Scientist: The target is a NUDIX domain-containing protein from Streptomycetaceae, and the binder is an 85-residue minibinder. The surface it covers is mixed: arginines on strand and loop, a run of threonines and prolines, a pair of neighbouring leucines, and a few histidines at the edge. Here are the starting sequences.
Target: MLHHLPTLLTTPPRRRHNHHALILNRDGALLLIGTAHTTGLVLPGGPAEANELPHHAARRHTDTQTGLVLPLRKILATDHTPTRLLPEALCFVHWGGRLSPAQESTVARHRPPHTVTAVHWLHRAQLADTMHPDHHRRTTHALDALTRGAHLPLLLHGTPAE
Starting binder: MNVEDITPDERARLRAGLHRLTAVINDPGEFDFVVDELADDPFMKRVIDILAPYKQESLDALRAVAAGDFEEFLRRFQAISDANR

Co-folded model of the target and the binder:
């Protein structure tokens, strides 16, 4: 008797999408957060909801976590992250810009949700000691792309997202 | 594996391990670290090995745990286990 194939063969493969923001202060330090569930600091961000556009997901998480309202329409890196038990995740690093003094003050005054345990400004030299290795490698490549001016527009039906 | 044959102690370890996994479900690196730690327990390793070929079904089952429904996880796990036979 042939085994019944699981429903995954009749259902389109699902992928998970995570959207993070790379944000610099005036001094070139990165905005990082700590969460109750991670062992190191991470870029602001999180998963997209069903039918949520990539830059809308990045904006929503960044606003909630840091108080910043940013366009986040440029992509610095895409990171394919398979796991042992779960469908692969596609992680996107969005360019958040270099902040104005007013935006830095917004971050300083923001009261994040309880899931955010820390907010830090760190320079590139500090990242290896403070970030989970996956997040560190992803962030480093995104910084390198930014330095080279190698960002890409997010497109919606072939037109740059607003 | 037959879910009805899982002992009360094994059920408690399963529930605890699944809660650890759901806490990091959206962080692939942290998730795999927890999987490796849980696999030190031979019972949890058997669970992991049954789940691993069925990644979408495993995600759906873990979402049931995240929603507070451990019994739904067990029903989904039974279906995955049957598919391995």
């Amino acid at each position: 008797m042939l085994h019944h194939l699981p429903t995954l063969l009749t259902t389109p493969p699902r992928r998970r999408h995570n959207h993070h923001a790379l944000i610099l202060n005036r001094d070139g330090a990165l905005l990082l957060i700590g969460t109750a569930h991670t062992t190191g600091l991470v870029l602001p961000g999180g998963p997209a909801e069903a039918n949520e556009l990539p830059h809308h997901a990045a904006r929503r998480h960044t606003d909630t976590q840091t108080g910043l309202v940013l366009p986040l329409r440029k992509i610095l890196a895409t990171d394919h992250t398979p796991t042992r038990l779960l469908p692969e995740a596609l992680c996107f690093v969005h360019w958040g810009g270099r902040l104005s003094p007013a935006q830095e003050s917004t971050v300083a005054r923001h009261r994040p949700p309880h899931t955010v345990t820390a907010v830090h400004w760190l320079h590139r030299a500090q990242l290896a000691d403070t970030m989970h290795p996956d997040h560190h490698r992803r962030t480093t490549h995104a910084l390198d792309a930014l330095t080279r001016g190698a960002h890409l527009p997010l497109l919606l039906h072939g037109t740059p997202a607003e | 594996m037959n879910v009805e044959d899982i002992t009360p102690d094994e059920r408690a370890r399963l529930r605890a391990g699944l809660h650890r996994l759901t806490a990091v479900i959206n962080d692939p690196g942290e998730f795999d670290f927890v999987v490796d730690e849980l696999a030190d327990d031979p019972f949890m390793k058997r669970v992991i090995d049954i789940l691993a070929p069925y990644k979408q079904e495993s995600l759906d089952a873990l979402r049931a745990v995240a929603a507070g429904d451990f019994e739904e996880f067990l029903r989904r796990f039974q279906a995955i286990s049957d598919a391995n036979r």
What holds the two together?

Colleague: Bear in mind that the structures are modelled and every effect on binding comes from a prediction model's scoring of the interface, so nothing here is measured. In the model, the binder's helices 2 and 4 do most of the work. On helix 2, Phe31 packs against the target's Leu85 and Leu86, Glu30 hydrogen-bonds to Thr39, and Asp36 forms a salt bridge with Arg84. On helix 4, Asp60 forms one with Arg14, and Lys55 reaches the backbone of Thr83. Helix 1 rests on His37, and the loop after it runs beside Arg16 and Asn18.

Scientist: Start in that loop, with Asn26Asp. Which describes the variant better, a stronger binder than the best design so far or a weaker one?

Colleague: Neither; it is predicted to bind equivalently, so the starting design stays. Asn26 uses its own backbone to hydrogen-bond to the target's Asn18, and it packs on Pro47. Asp26 does both as well. The key bond doesn't involve the side chain, which probably explains why the swap matters so little.

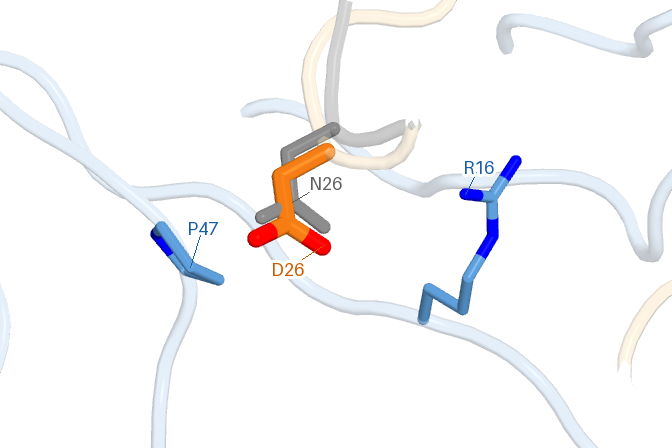
Asn26Asp near the target's Arg16 and Pro47, with the old side chain in gray, the new one in orange and the target's residues in blue. Only one of the repeated predictions is pictured each time, with dashes for its possible hydrogen bonds; the description keeps to bonds found in a majority of the models.

Scientist: The next round pairs Ala23Thr on helix 1 with Ser58Phe on helix 4. Do they weaken the interaction?

Colleague: Yes, the predicted interaction weakens, and neither edit is kept. Thr23 gives up Ala23's packing on His37 for a backbone hydrogen bond to it. Phe58 packs on Leu85 and Leu86, which Ser58 only grazed. Elsewhere, Asn26 loses its bond to Asn18 and Val35 its packing on Arg84. Those losses may outweigh the new greasy contact, but the round can't say which edit is to blame.

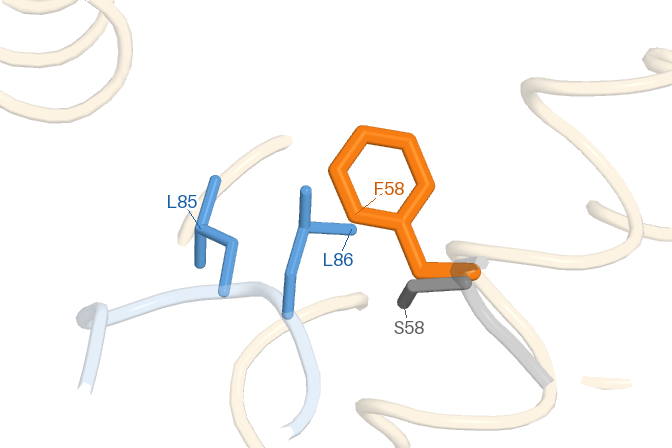
Ser58Phe beside the target's Leu85 and Leu86.

Scientist: Now Ala83Arg, on helix 5. Would that variant outcompete the best design so far?

Colleague: Plausibly not; the predictions have them evenly matched, and the edit is not adopted. Neither Ala83 nor Arg83 has a steady contact with the target. A little packing by Gln56 and Leu59 on helix 4 disappears, without visible cost. The position probably lies too far out to matter.

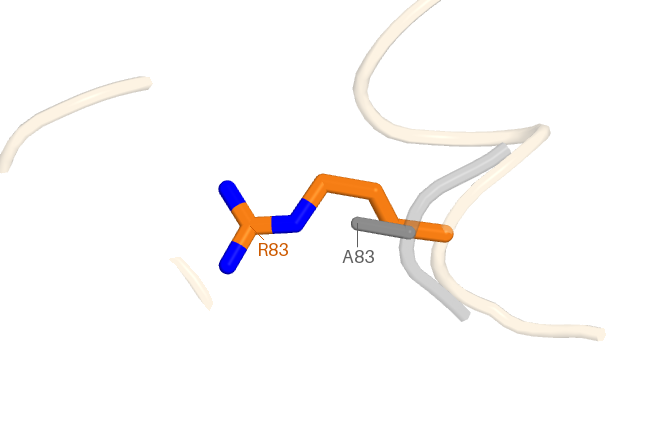
Ala83Arg, with no target residue close enough to be drawn.

Scientist: Next come two edits together, Asp32Asn on helix 2 and Leu59Gln on helix 4. A colleague of mine thinks this variant binds more poorly. Is that true?

Colleague: No, it is predicted to bind more strongly, and it becomes the best design so far. Asp32 hydrogen-bonded to the backbone of Arg84; Asn32 bonds to the backbones of both Pro82 and Arg84. Leu59 packed on Arg16, Leu86 and Pro87. Gln59 keeps the last two and adds a hydrogen bond to Arg14. Polar side chains probably suit these spots, which mix backbone and arginine with grease, though the two edits were never separated. The gain comes even though Asn26 loses its bond to Asn18.

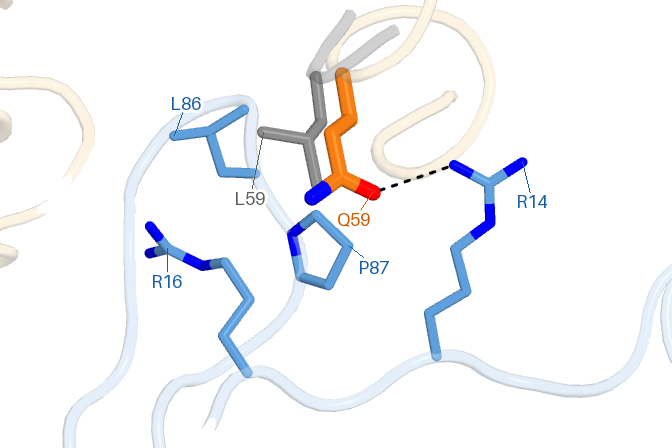
Leu59Gln near the target's Arg14, Arg16, Leu86 and Pro87.

Scientist: On that design, helix 4 gets Gln56Asn. Stronger or weaker?

Colleague: Stronger, by prediction, and it is carried forward. Gln56 packed on Pro13 and Arg14 and bonded to Arg14's backbone. Asn56 bonds to the backbones of Pro12 and Arg14, while its own backbone also bonds to Arg14. The shorter amide seems to fit this loop better. A salt bridge from Lys55 to Glu88 vanishes, so that bridge can't be essential.

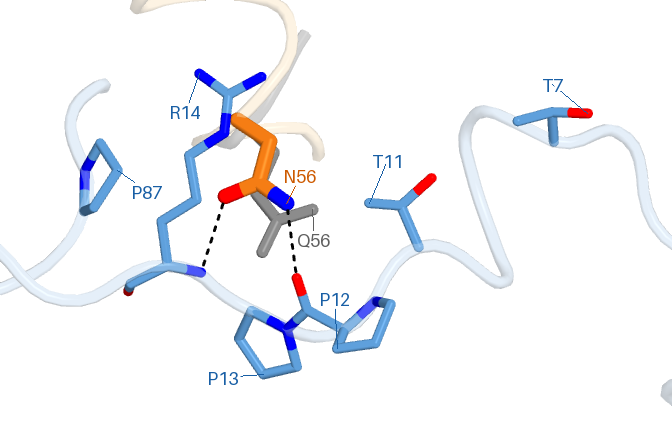
Gln56Asn near the target's Pro12, Pro13 and Arg14.

Scientist: One turn along the same helix, Asp60Gln. Does it weaken the interaction?

Colleague: Yes, and by a large margin in the predictions; Asp60 stays. Its salt bridge with Arg14 is gone, and Gln60 hardly touches that arginine. The hydrogen bonds to Arg14 from Gln59 and from Asn56's backbone go too. Glutamine carries no charge to pair with arginine, which is the likeliest reason.

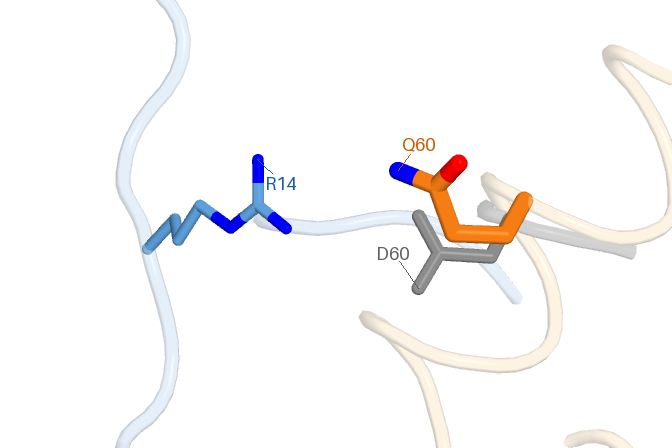
Asp60Gln beside the target's Arg14.

Scientist: Back to helix 2, with Asn32Gln. Would it outcompete the best design so far?

Colleague: No, plausibly it would lose; predicted binding is weaker, and Asn32 remains. Asn32 bonds to the backbones of Pro82 and Arg84, but Gln32 keeps only the bond to Arg84. Around it, Arg84 trades its salt bridge with Asp36 for one with Asp49. The amide is the same and only the length differs, so the longer side chain probably fits less well.

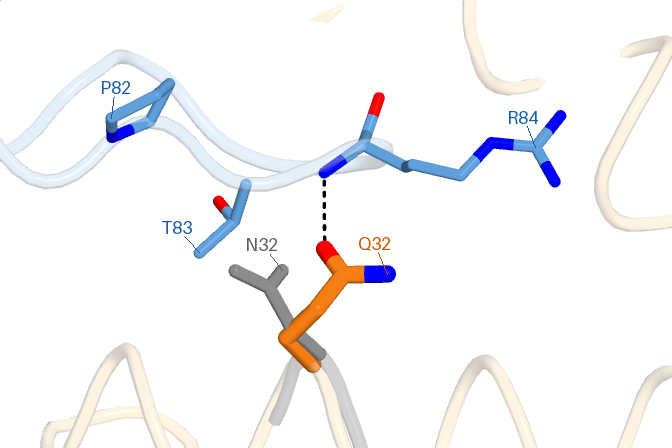
Asn32Gln near the target's Pro82, Thr83 and Arg84.

Scientist: Two more edits on helix 2, Gly29Ala and Phe33Asp. Is it true, as my colleague suspects, that this variant binds more poorly?

Colleague: No, the model expects tighter binding, and both edits are carried forward. Gly29 only brushed His132 and Asp134, whereas Ala29 packs on them. Phe33 had no steady contact, and Asp33 hydrogen-bonds to His132. A polar side chain probably suits this histidine edge better than an idle aromatic one. The edits came together, so the credit is shared.

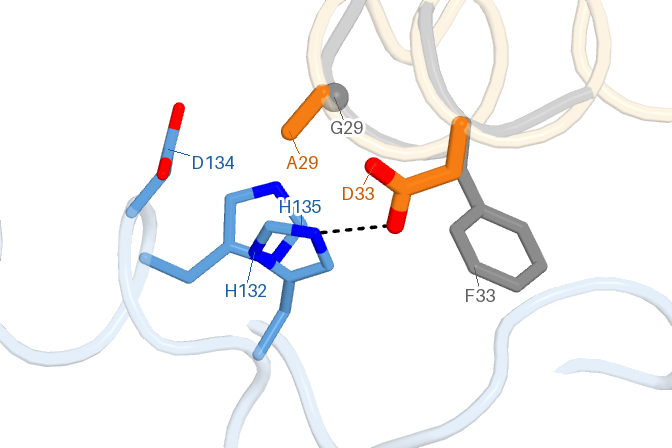
Gly29Ala and Phe33Asp near the target's His132, Asp134 and His135.

Scientist: Helix 1 again, with Ala23Leu. Stronger or weaker?

Colleague: Neither; predicted binding is equivalent, and Ala23 stays. Both side chains pack on His37, and no other contact changes. The extra bulk apparently finds nothing new to touch.

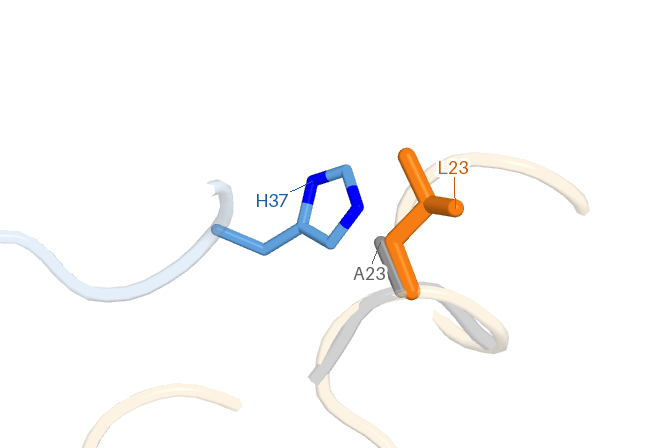
Ala23Leu beside the target's His37.

Scientist: And Gln59Thr, on helix 4? Does that weaken things?

Colleague: Yes, the predicted interaction weakens, so Gln59 is retained. Gln59 hydrogen-bonds to Arg14 and packs on Leu86 and Pro87; Thr59 packs on Leu86 alone. Threonine is probably too short to do both jobs. Lys55's salt bridge with Glu88, present again in this best design, is lost as well.

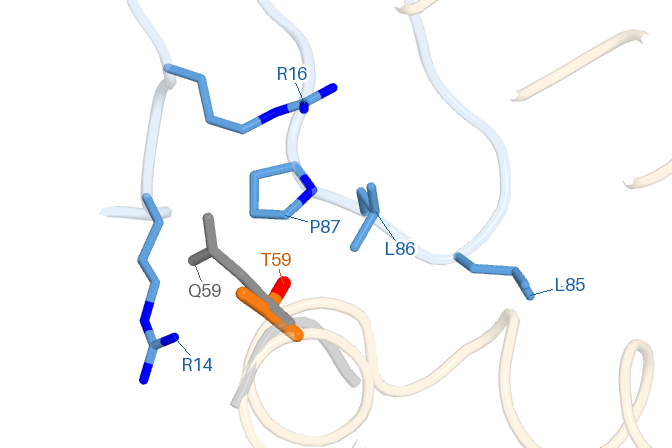
Gln59Thr near the target's Arg14, Leu86 and Pro87.

Scientist: Next, Phe31Asp, in the middle of helix 2. Would it win against the best design so far?

Colleague: Plausibly it would lose; the model predicts weaker binding, and Phe31 stays. Phe31 packs on Thr83, Leu85 and Leu86, while Asp31 merely grazes Thr83 and Leu86. Pro28 and Leu51 pick up some packing, but evidently not enough. A small charged group is a poor partner for two leucines.

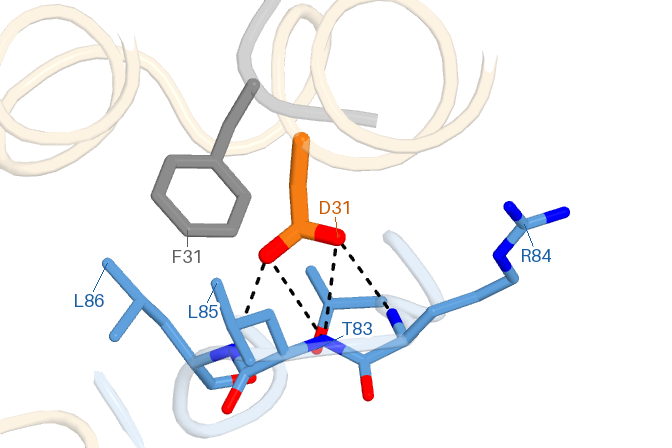
Phe31Asp near the target's Thr83, Leu85 and Leu86.

Scientist: Its neighbour gets Glu30Gln. My colleague expects poorer binding. Do you agree?

Colleague: No, binding is predicted to be comparable, though the edit isn't adopted. Glu30 packs on Thr38 and Thr39 and hydrogen-bonds to both the backbone and the side chain of Thr39. Gln30 keeps the backbone bond and the packing on Thr38. Threonine is uncharged, so a neutral polar group can plausibly stand in for the acid.

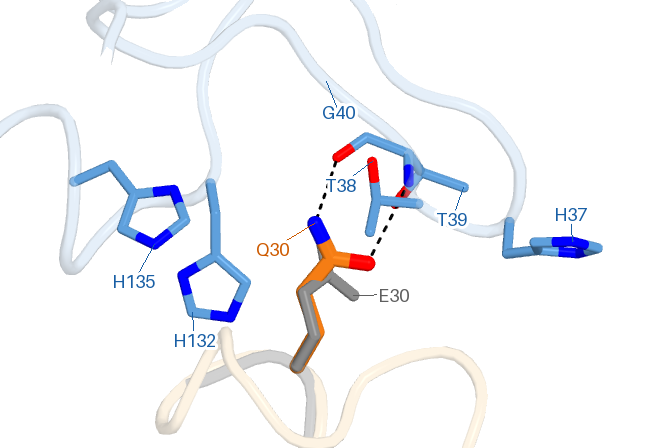
Glu30Gln near the target's Thr38 and Thr39.

Scientist: Now a pair on helix 2, Pro28Gln and Asp36Tyr. Stronger binder or weaker one?

Colleague: A weaker one, according to the predictions, and neither edit is kept. Gln28 does well locally: it still packs on Thr81, adds Ala89 and hydrogen-bonds to Asn18. Tyr36, however, has no steady contact, where Asp36 had its salt bridge with Arg84. Losing that charge pair is the likelier cause, but the edits weren't tested apart.

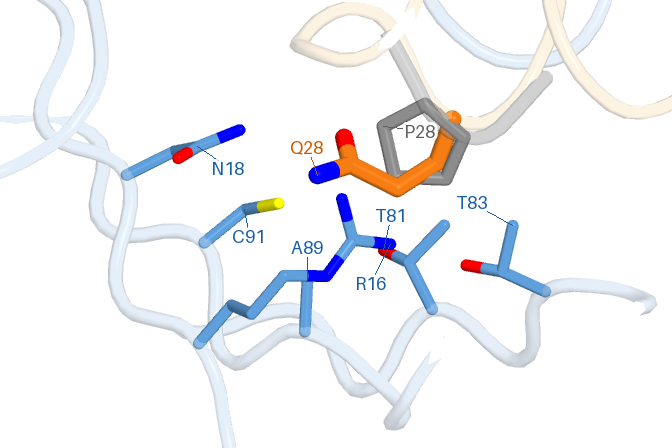
Pro28Gln near the target's Asn18, Thr81 and Ala89.

Scientist: Then Val24Asn, on helix 1. Does it weaken the interaction?

Colleague: No, the predicted interaction is essentially unaffected, and Val24 stays. Val24 packs on His37, while Asn24 has only a loose touch on His37 and Thr38. That contact seems to contribute little.

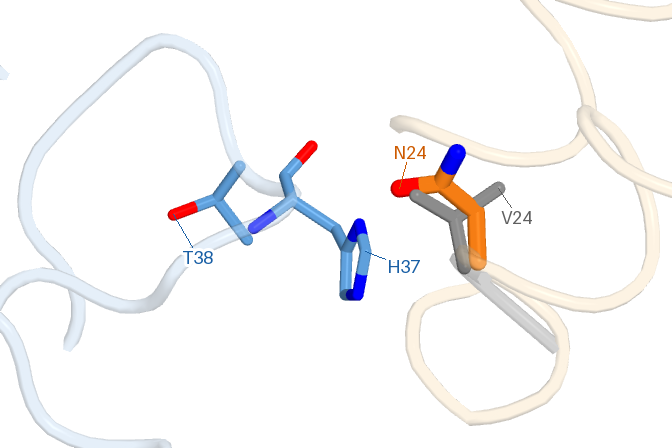
Val24Asn near the target's His37 and Thr38.

Scientist: Two edits again, Ile48Leu on helix 3 and Asp60His on helix 4. Would this variant outcompete the best design so far?

Colleague: No, plausibly it would lose, since predicted binding is weaker; both original residues remain. Leu48 packs on Leu85 just as Ile48 did. His60 still hydrogen-bonds to Arg14, but the salt bridge is gone. Histidine lacks aspartate's negative charge, a likely reason, though the pairing leaves some doubt.

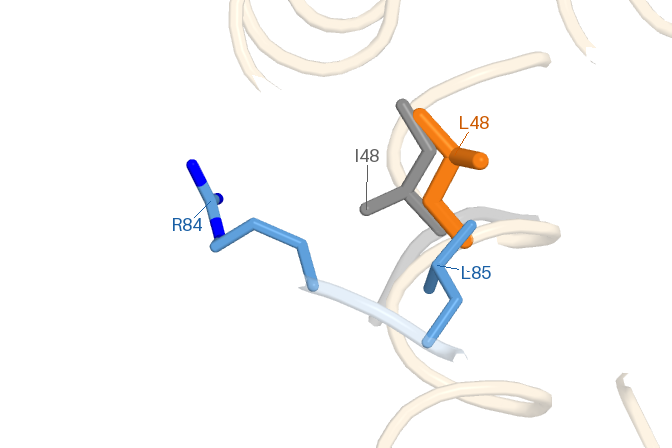
Ile48Leu near the target's Arg84 and Leu85.

Scientist: Helix 4 next, with Lys55Phe and Asn56Val. Is my colleague right that this one binds more poorly?

Colleague: Yes, your colleague is right as far as the predictions go, and neither edit is carried forward. Phe55 keeps the packing on Leu85, Leu86 and Pro87 but loses Lys55's bond to Thr83's backbone and its salt bridge with Glu88. Val56 packs on Arg14 without any of Asn56's hydrogen bonds. Greasy side chains can't replace those polar links, whichever loss counts more.

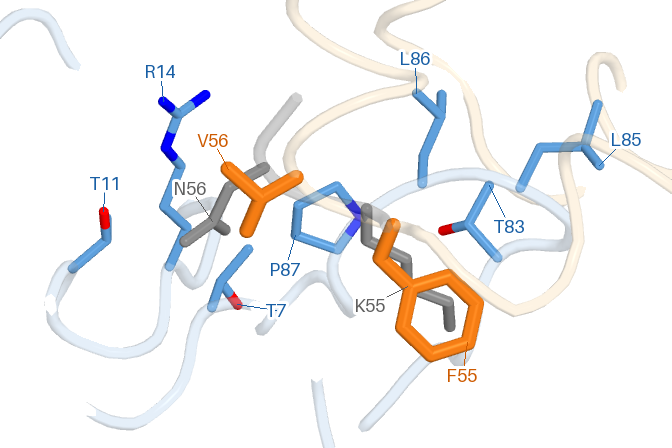
Lys55Phe and Asn56Val near the target's Arg14, Thr83, Leu85, Leu86 and Pro87.

Scientist: Phe31Met together with Asn56Gln: stronger or weaker?

Colleague: Weaker, the model predicts, so Phe31 and Asn56 stay. Met31 packs on Leu86 only, without Thr83 or Leu85. Gln56 keeps its bonds to Arg14 and packs on Pro13, but misses the backbone of Pro12. Ile48 also loses its packing on Leu85. Both swaps may contribute; methionine lacks the broad aromatic face of phenylalanine.

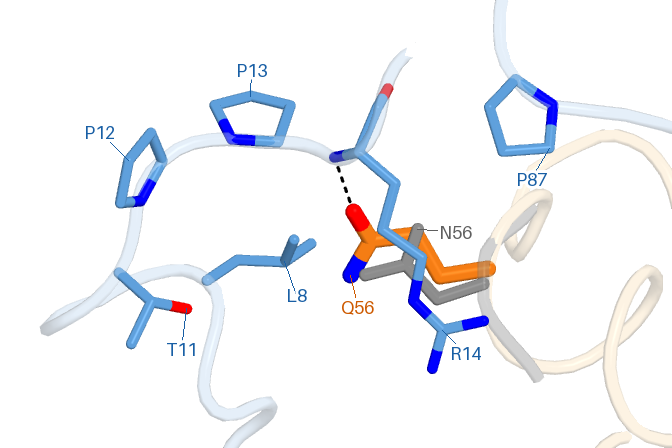
Asn56Gln near the target's Pro12, Pro13 and Arg14.

Scientist: And Asn56Asp on its own? Does it weaken the interaction?

Colleague: No, it is predicted to leave binding essentially unchanged, and Asn56 is kept. Asp56 holds both hydrogen bonds to Arg14 and loses only the one to Pro12's backbone. Bonding to Arg14 is probably the larger part of what this position offers.

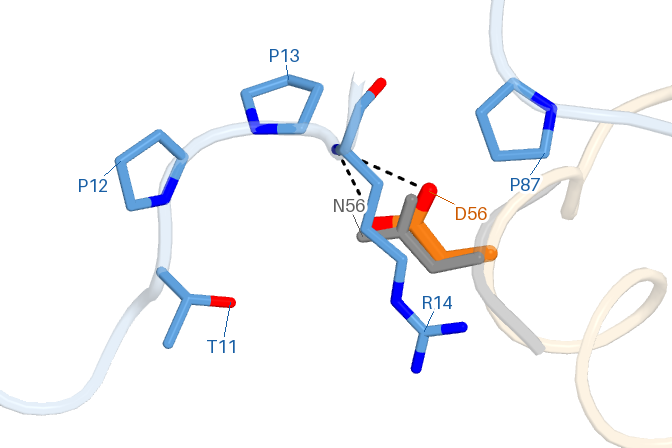
Asn56Asp near the target's Pro12, Pro13 and Arg14.

Scientist: So which design ends up on top?

Colleague: The one carrying Asp32Asn, Leu59Gln, Gln56Asn, Gly29Ala and Phe33Asp. It is predicted to bind far better than the starting design.
Final binder: MNVEDITPDERARLRAGLHRLTAVINDPAEFNDVVDELADDPFMKRVIDILAPYKNESQDALRAVAAGDFEEFLRRFQAISDANR

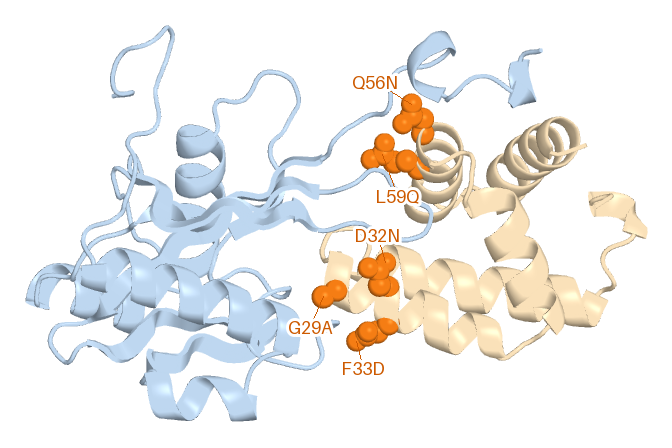
The whole final complex, with the target in pale blue, the binder in pale orange, and the side chains that differ from the start as orange spheres.

Scientist: What, then, does this target want from a binder?

Colleague: Above all, the predictions favor an acid at position 60 facing Arg14: glutamine there costs a lot, and histidine, in a paired round, doesn't rescue it. An acid at 36 facing Arg84 looks worth keeping too, though its loss was only seen alongside another edit. Position 31 wants a large aromatic on Leu85 and Leu86; aspartate fails there, and methionine does no better in a pair.

Beside those anchors, the predictions favor polar side chains of the right length. Asparagine at 32 beats glutamine. At 56, asparagine beats glutamine and matches aspartate, and valine looks poor. Glutamine at 59 can serve Arg14 and the greasy patch together, which threonine can't. Lysine at 55 seems better than phenylalanine, with the usual doubt about a paired round. Near His132, alanine at 29 and aspartate at 33 help as a pair.

Positions 23, 24, 26, 30 and 83 tolerate at least one swap each, so they promise little. What to avoid is trading a charge or hydrogen bond at the arginines for grease, or putting a charge against the leucines.